The target is the bacterial plasmid mobilization relaxosome protein MobC.

Target sequence: MARPKGENTLRKHFKLTEETAKLLAECSKAENMNESEYIRYLLLNQSEHPRSKKLELEVMRLRNEINKIGLNINQLVKNNNSHIYSEDDKIELRIQMDMIKNLLERFSYSFGIL

Starting minibinder sequence: DDDDSPADAGLPPEERARRRRARRRHRRHIRFHPRLVLGFLARFGRLLQRLKNGEDVEDVKRQLKKAIAAGEVIAALVQ

Predicted structure:
């Protein structure tokens, strides 16, 4: 018997970008979990639900830090020596900053922070 | 109770119940997700600080990639 019938599971449907779906598969495999187990692992490793005026402040702080990094990415490369940051690193970091900004905007809409 | 409102006093019972349920859904949405997002934001904050300090760029890039993937999953779940 591969597994007993579970009565405590619910089916949910949501959309992921193609890139995100690939990352979910890669991260779950690296942890030796299927994707559902990995999602459950991420959610259950959050402890208590904090109250959150802090949420508004942290979103604002991160948004500001991301904007500073985007504006200063050439200076960041310069300050940390060219051996540490390549031109490819700079391109990758800019893409990652844009993705984080998009996430912050979506979290802001979900919590009514705007 | 945060779900009750004096503004509902003149309404039929079904309408009062409907409005309480809507307010409860809104409050539950806020309570369910703030911890996930706060922990996630702290992870980004630490990684961005390491990046600004020039610490182990390859590890920071790798951890940012993992954090973004987790954030996309969380964002999909809260929307």
């Amino acid at each position: 018997m591969a597994r007993p019938k579970g009565e405590n599971t619910l089916r949910k449907h949501f959309k992921l970008t193609e890139e995100t779906a690939k990352l979910l598969a890669e991260c779950s495999k690296a942890e030796n979990m299927n994707e559902s187990e990995y999602i459950r692992y991420l959610l259950l490793n959050q402890s208590e639900h904090p109250r959150s005026k802090k949420l508004e402040l942290e979103v604002m702080r991160l948004r500001n830090e991301i904007n500073k990094i985007g504006l200063n990415i050439n200076q960041l490369v310069k300050n940390n020596n060219s051996h540490i940051y390549s031109e490819d690193d700079k391109i990758e970091l800019r893409i990652q900053m844009d993705m984080i900004k998009n996430l912050l905007e979506r979290f802001s809409y979900s919590f009514g922070i705007l | 109770d945060d779900d009750d409102s004096p503004a509902d006093a003149g309404l039929p019972p079904e309408e009062r119940a409907r409005r309480r349920r809507a307010r409860r859904r809104h409050r539950r949405h806020i309570r369910f997700h703030p911890r996930l997002v706060l922990g996630f934001l702290a992870r980004f904050g630490r990684l961005l600080q390491r990046l600004k300090n020039g610490e182990d760029v390859e590890d920071v890039k790798r951890q940012l990639k993992k954090a973004i993937a987790a954030g996309e999953v969380i964002a999909a779940l809260v929307q």

All structures and outcomes described here are computational predictions, and none has been tested by experiment.

Round 1 makes two replacements, F40Y in the binder's first helix and I74R in its second. With both in place, the binder is predicted to underperform the starting design by a wide margin. Both original side chains pack against target F107, and the variant cannot be placed on the target with confidence. A hydroxyl and a positive charge may be costly to bury beside that aromatic ring, although their effects cannot be separated. The starting design is retained.

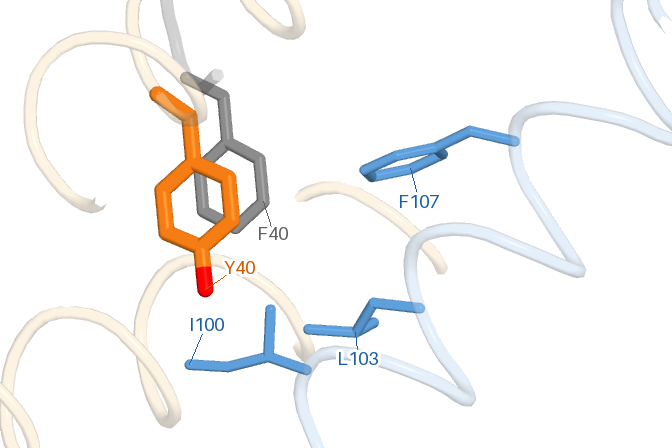
F40Y is overlaid on the earlier pose near target I100, L103 and F107, with the old side chain gray, the new one orange and target residues blue. The close-ups each come from a single predicted structure, whose polar contacts are dashed; the text counts only contacts that most of the models share.

In round 2, P34M in the first helix seems to favor predicted complex formation relative to the starting design. The proline only grazes target S52, whereas the methionine lies against target E58, V59, L62 and F111. The binder shifts, so that its R27 and I30 take over contact with target L55 from its V37 and L38. Methionine probably supplies a flexible, nonpolar side chain for this largely hydrophobic patch, and removing proline may also steady the helix. P34M is carried forward.

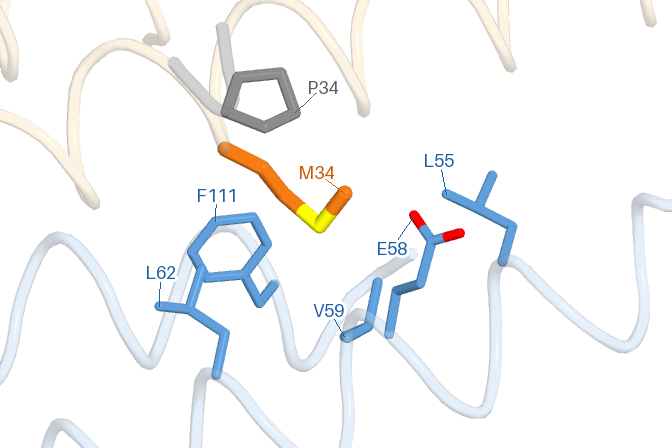
P34M is shown with target L55, E58, V59, L62 and F111, with the old binder overlaid on the new pose.

Round 3 pairs F44H in the first helix with Q79F at the binder's C-terminus, and the pair seems to hurt predicted binding severely. In the best design so far, binder F44 sits among target I69, I73, M97 and I100, while binder Q79 hardly reaches target S110. No reliable pose emerges for the variant. Polar histidine is plausibly a poor match for that nonpolar cluster, but Q79F may also contribute. Neither is kept.

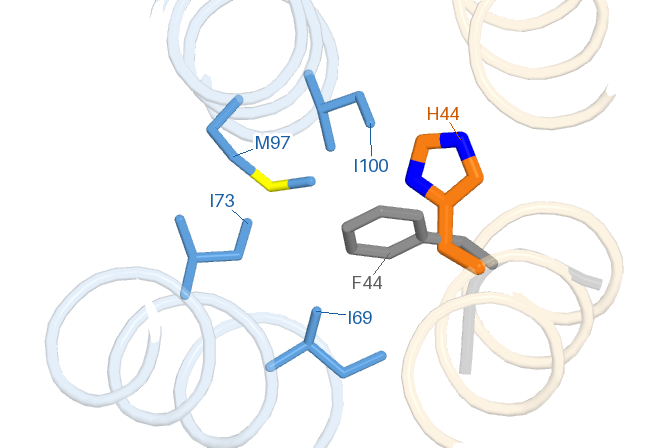
F44H is overlaid on the earlier pose beside target I69, I73, M97 and I100.

In round 4, the modelled interaction made by the F40Y and F44Y variant loses much of its strength against the best design so far. Binder F40 normally contacts target L103 and F107, and binder F44 the cluster around target I100. With both tyrosines, the binding geometry becomes uncertain. Each replacement adds only a hydroxyl, which suggests that at least one site lacks the room or the hydrogen-bond partner for it. Both are dropped.

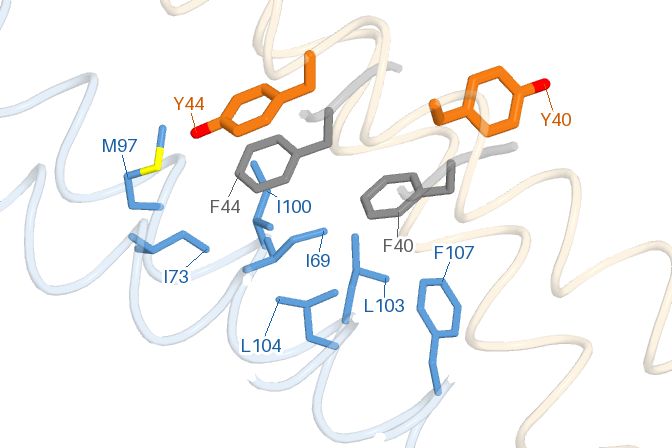
F44Y and F40Y are overlaid on the earlier pose among target I69, I73, M97, I100, L103, L104 and F107.

Engineered into the best design so far in round 5, L41F greatly loosens predicted binding. This first-helix leucine touches target I66, and phenylalanine keeps that contact while also reaching target L62 and F107. Elsewhere, binder L48 gains target I69, but binder R27 and I30 lose target L55, and I30 also loses target L114. The ring may win local contacts at the expense of packing farther along the helix. Leucine stays.

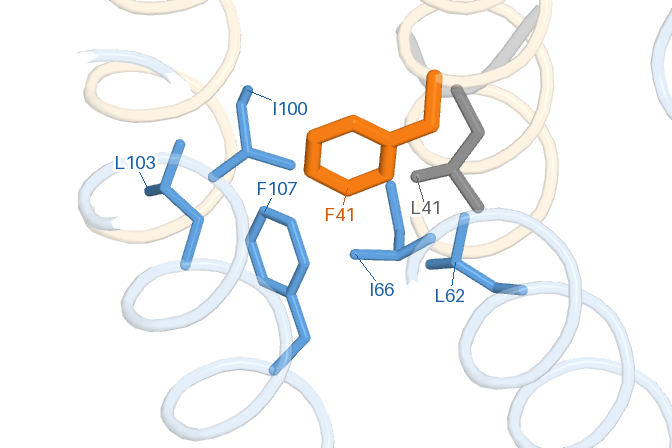
L41F is shown with target L62, I66, I100, L103 and F107, with the old binder overlaid on the new pose.

Round 6 evaluates I68F in the second helix, and this binder is expected to bind far more weakly than the best design so far. The isoleucine rests on target Q96, M99 and I100, while the variant has no dependable pose. Because phenylalanine is also hydrophobic, size or shape is the likelier difficulty. The replacement is discarded.

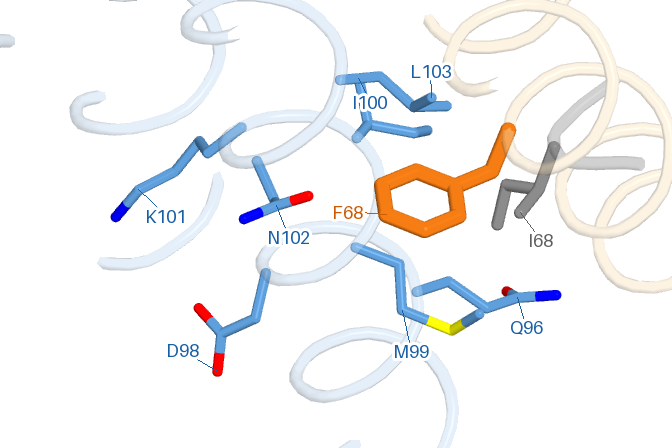
I68F is overlaid on the earlier pose near target Q96, M99, I100 and L103.

With G71M in place in round 7, the binder is predicted to fall well short of the best design so far. The glycine, in the second helix, makes only marginal contact with target L103 and F107, and the methionine variant cannot be positioned confidently. The absence of a side chain may be what lets the helices approach closely here. Glycine is retained.

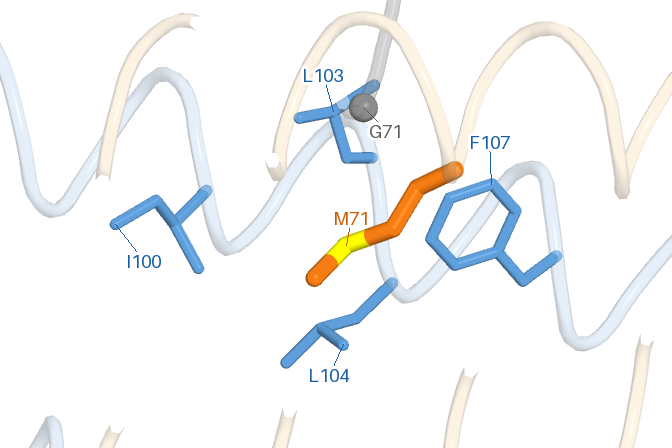
G71M is overlaid on the earlier pose beside target I100, L103, L104 and F107.

Relative to the best design so far, I68R in round 8 seems to strongly disfavor modelled complex formation. No trustworthy arrangement replaces the isoleucine's packing against target Q96, M99 and I100. Arginine brings a charge to a mostly nonpolar site, but it also shares greater size with phenylalanine, so both results suggest a need for a compact side chain. Binder I68 stays.

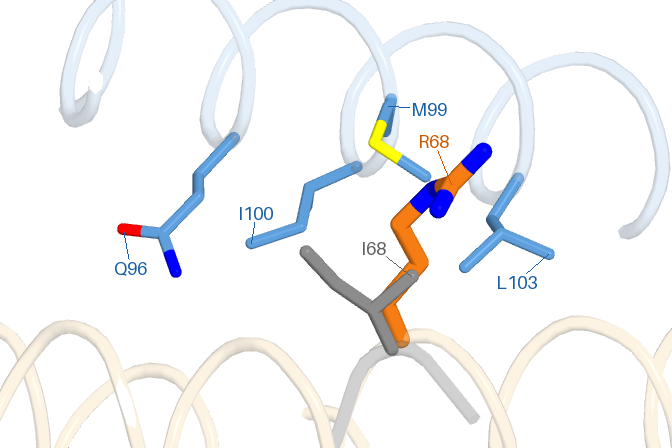
I68R is overlaid on the earlier pose with target Q96, M99, I100 and L103.

Round 9 tries H33L in the first helix, which seems to help predicted binding. Histidine contacts target S110 and F111, while leucine contacts only F111, and a salt bridge between binder K65 and target E92 disappears. The contacts alone do not explain the gain, though a nonpolar side chain may suit the target's F111 ring better than a polar one. H33L joins P34M in the best design so far.

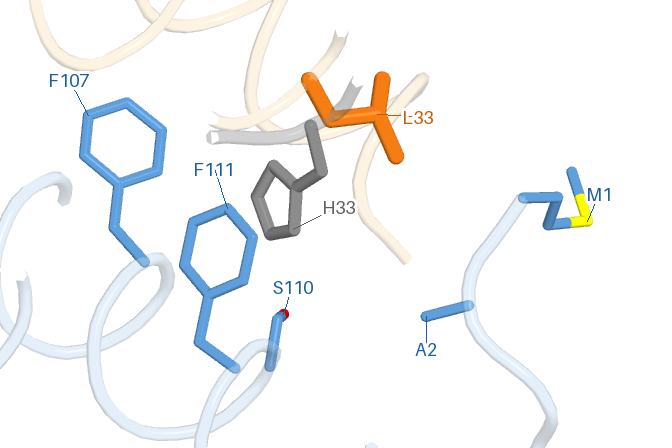
H33L is shown near target F107, S110 and F111.

In round 10, the interaction made by the V37L and F44V variant roughly keeps the computed strength of the best design so far. At binder position 37 in the first helix, leucine meets the same target residues as valine, namely L62, F107 and F111. Valine at binder position 44 keeps target I100 but gives up I69, I73 and M97. Meanwhile, binder L41 and L48 gain target E65 and I73 respectively, and binder K52 hydrogen-bonds to target N72. These gains may offset the loss of the ring. The pair is not adopted.

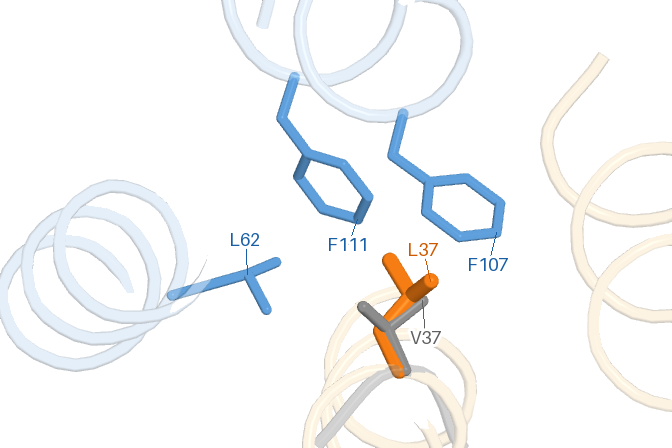
V37L is shown with target L62, F107 and F111, with the old binder overlaid on the new pose.

Introduced into the best design so far in round 11, F40A sharply loosens predicted binding. The phenylalanine lies across target I100, L103 and F107, and trimming it to a methyl group leaves no well-defined complex. This single replacement suggests that the ring supplies important hydrophobic packing. Binder F40 is kept.

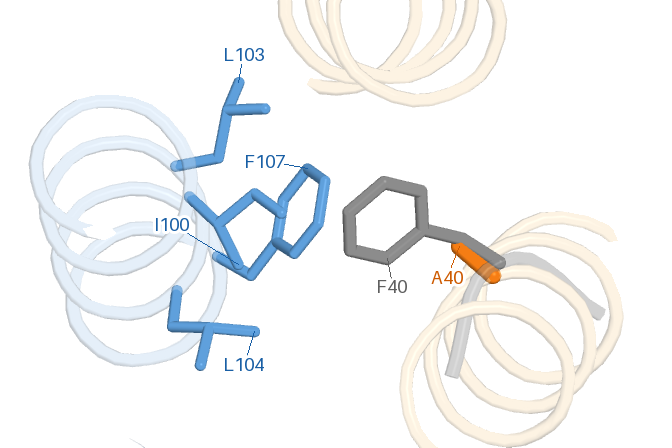
F40A is overlaid on the earlier pose near target I100, L103, L104 and F107.

Round 12 evaluates M34H, and this binder is predicted to bind more weakly than the best design so far. Histidine retains target F111 but trades target E58, V59 and L62 for R51 and S52. The pose shifts, and binder V37 and L38 return to target L55, as in the starting design. Neither proline nor histidine engages target V59 and L62, which supports the idea that methionine helps by seating the helix on that patch. Methionine remains.

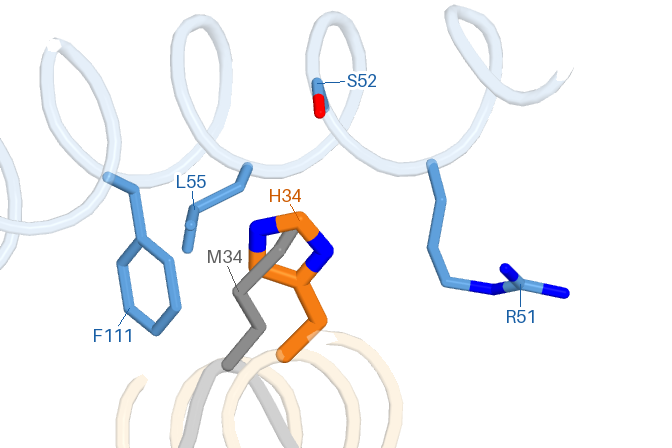
M34H is shown with target R51, S52, L55 and F111, with the old binder overlaid on the new pose.

With L33M and F44V in place in round 13, the binder is predicted to outperform the best design so far. Methionine maintains the leucine's contact with target F111, and valine again retains only target I100 from the phenylalanine's cluster. Binder R31 moves from target L55 to E58, binder L38 and L41 gain target E65, and binder I30 loses target L114. The smaller valine may let the first helix settle differently, or methionine may fit the aromatic ring better. Neither replacement is tested alone, so the gain belongs to the pair, and both are carried forward.

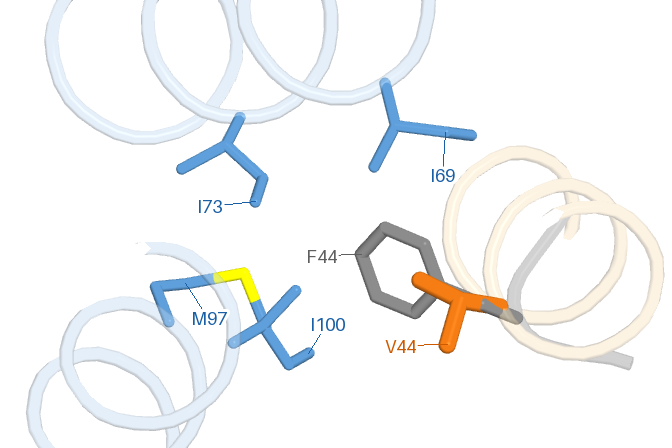
F44V is shown with target I69, I73, M97 and I100.

In round 14, the second-helix replacements L64A and I68K seem to heavily disfavor predicted complex formation relative to the best design so far. Binder L64 contacts target Q96 and M97, next to where binder I68 meets target Q96, M99 and I100. The variant yields no credible pose. Alanine removes nonpolar surface and lysine adds length and charge, so either could disrupt this patch. Neither is adopted.

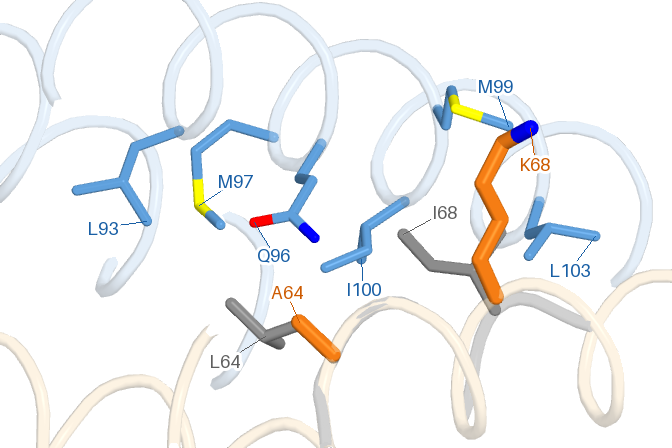
I68K and L64A are overlaid on the earlier pose among target L93, Q96, M97, M99, I100 and L103.

Round 15 tries L41Y, which seems to hurt computed binding badly. The leucine now contacts target E65, I66 and I69, and tyrosine exchanges I66 for target L62 and L104. Binder I30 regains target L114, but binder M34 loses target L62, and binder R31 gives up its salt bridge with target E58 and approaches the like-charged target R51. As with phenylalanine, a ring here appears to disturb contacts earlier in the helix. Leucine is retained.

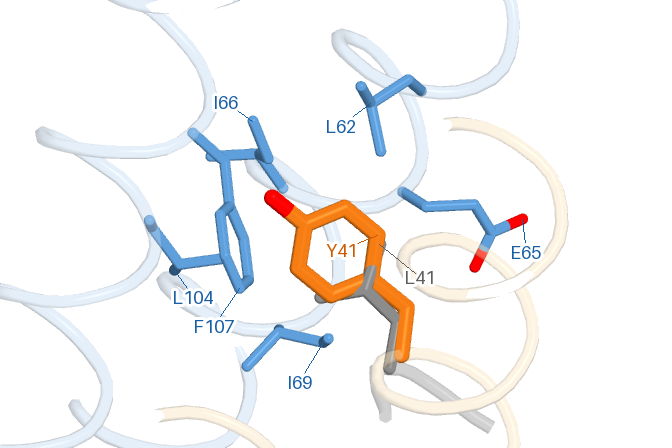
L41Y is shown with target L62, E65, I66, I69, L104 and F107.

In round 16, the interaction made by the L64Y variant loses a great deal of predicted strength against the best design so far. Leucine fits against target Q96 and M97, whereas the tyrosine variant has no reliable placement. The larger, more polar ring may not fit there. A preference for a medium-sized aliphatic residue would also agree with round 14, although L64A is not isolated in that round. L64Y is discarded.

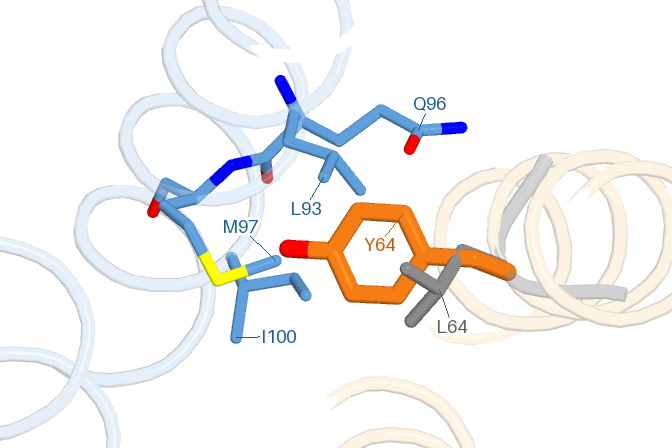
L64Y is overlaid on the earlier pose beside target L93, Q96, M97 and I100.

The best design overall comes from round 13 and differs from the start by H33M, P34M and F44V. It is predicted to bind far better than the starting design, and its interface is modelled with confidence.

Final sequence: DDDDSPADAGLPPEERARRRRARRRHRRHIRFMMRLVLGFLARVGRLLQRLKNGEDVEDVKRQLKKAIAAGEVIAALVQ

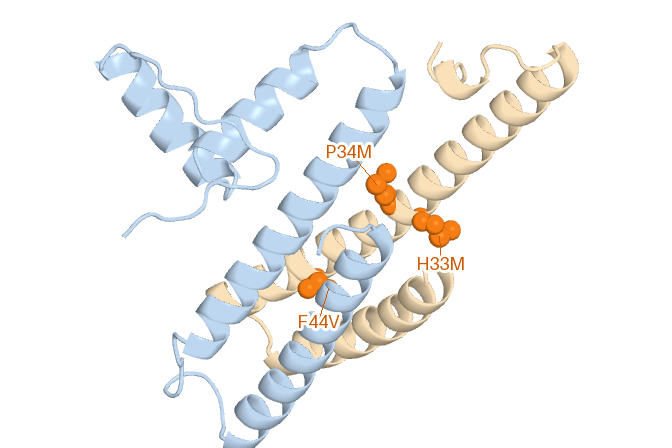
The final complex is shown with the target in pale blue, the binder in pale orange and the side chains that differ from the start as orange spheres.

For MobC, the predictions favor a binder whose two helices present a closely fitted, mostly hydrophobic face. In the first helix, they favor methionine at position 34 against target V59, L62 and F111, and a nonpolar residue such as methionine or leucine at 33 beside target F111. Binder position 40 does best with phenylalanine against target L103 and F107, and position 41 with leucine against target I66 and I69. Binder position 44, near target I100, accepts phenylalanine or valine, with the best result coming from valine paired with binder M33.

In the second helix, the predictions favor keeping the binder's aliphatic L64 and I68 against the target stretch from Q96 to I100, and glycine at 71. Binder I74, A75 and V78 add packing around target F107. Salt bridges link binder R31 to target E58, binder K61 to target D89 and E92, and binder E72 to target R106, though none is tested directly.

The predictions disfavor aromatic rings at binder positions 41, 64 and 68, arginine at 68, methionine at 71, alanine at 40, and proline or histidine at 34. Polar rings at 40 and 44, lysine at 68 and arginine at 74 also appear unfavorable, although that evidence comes only from paired replacements.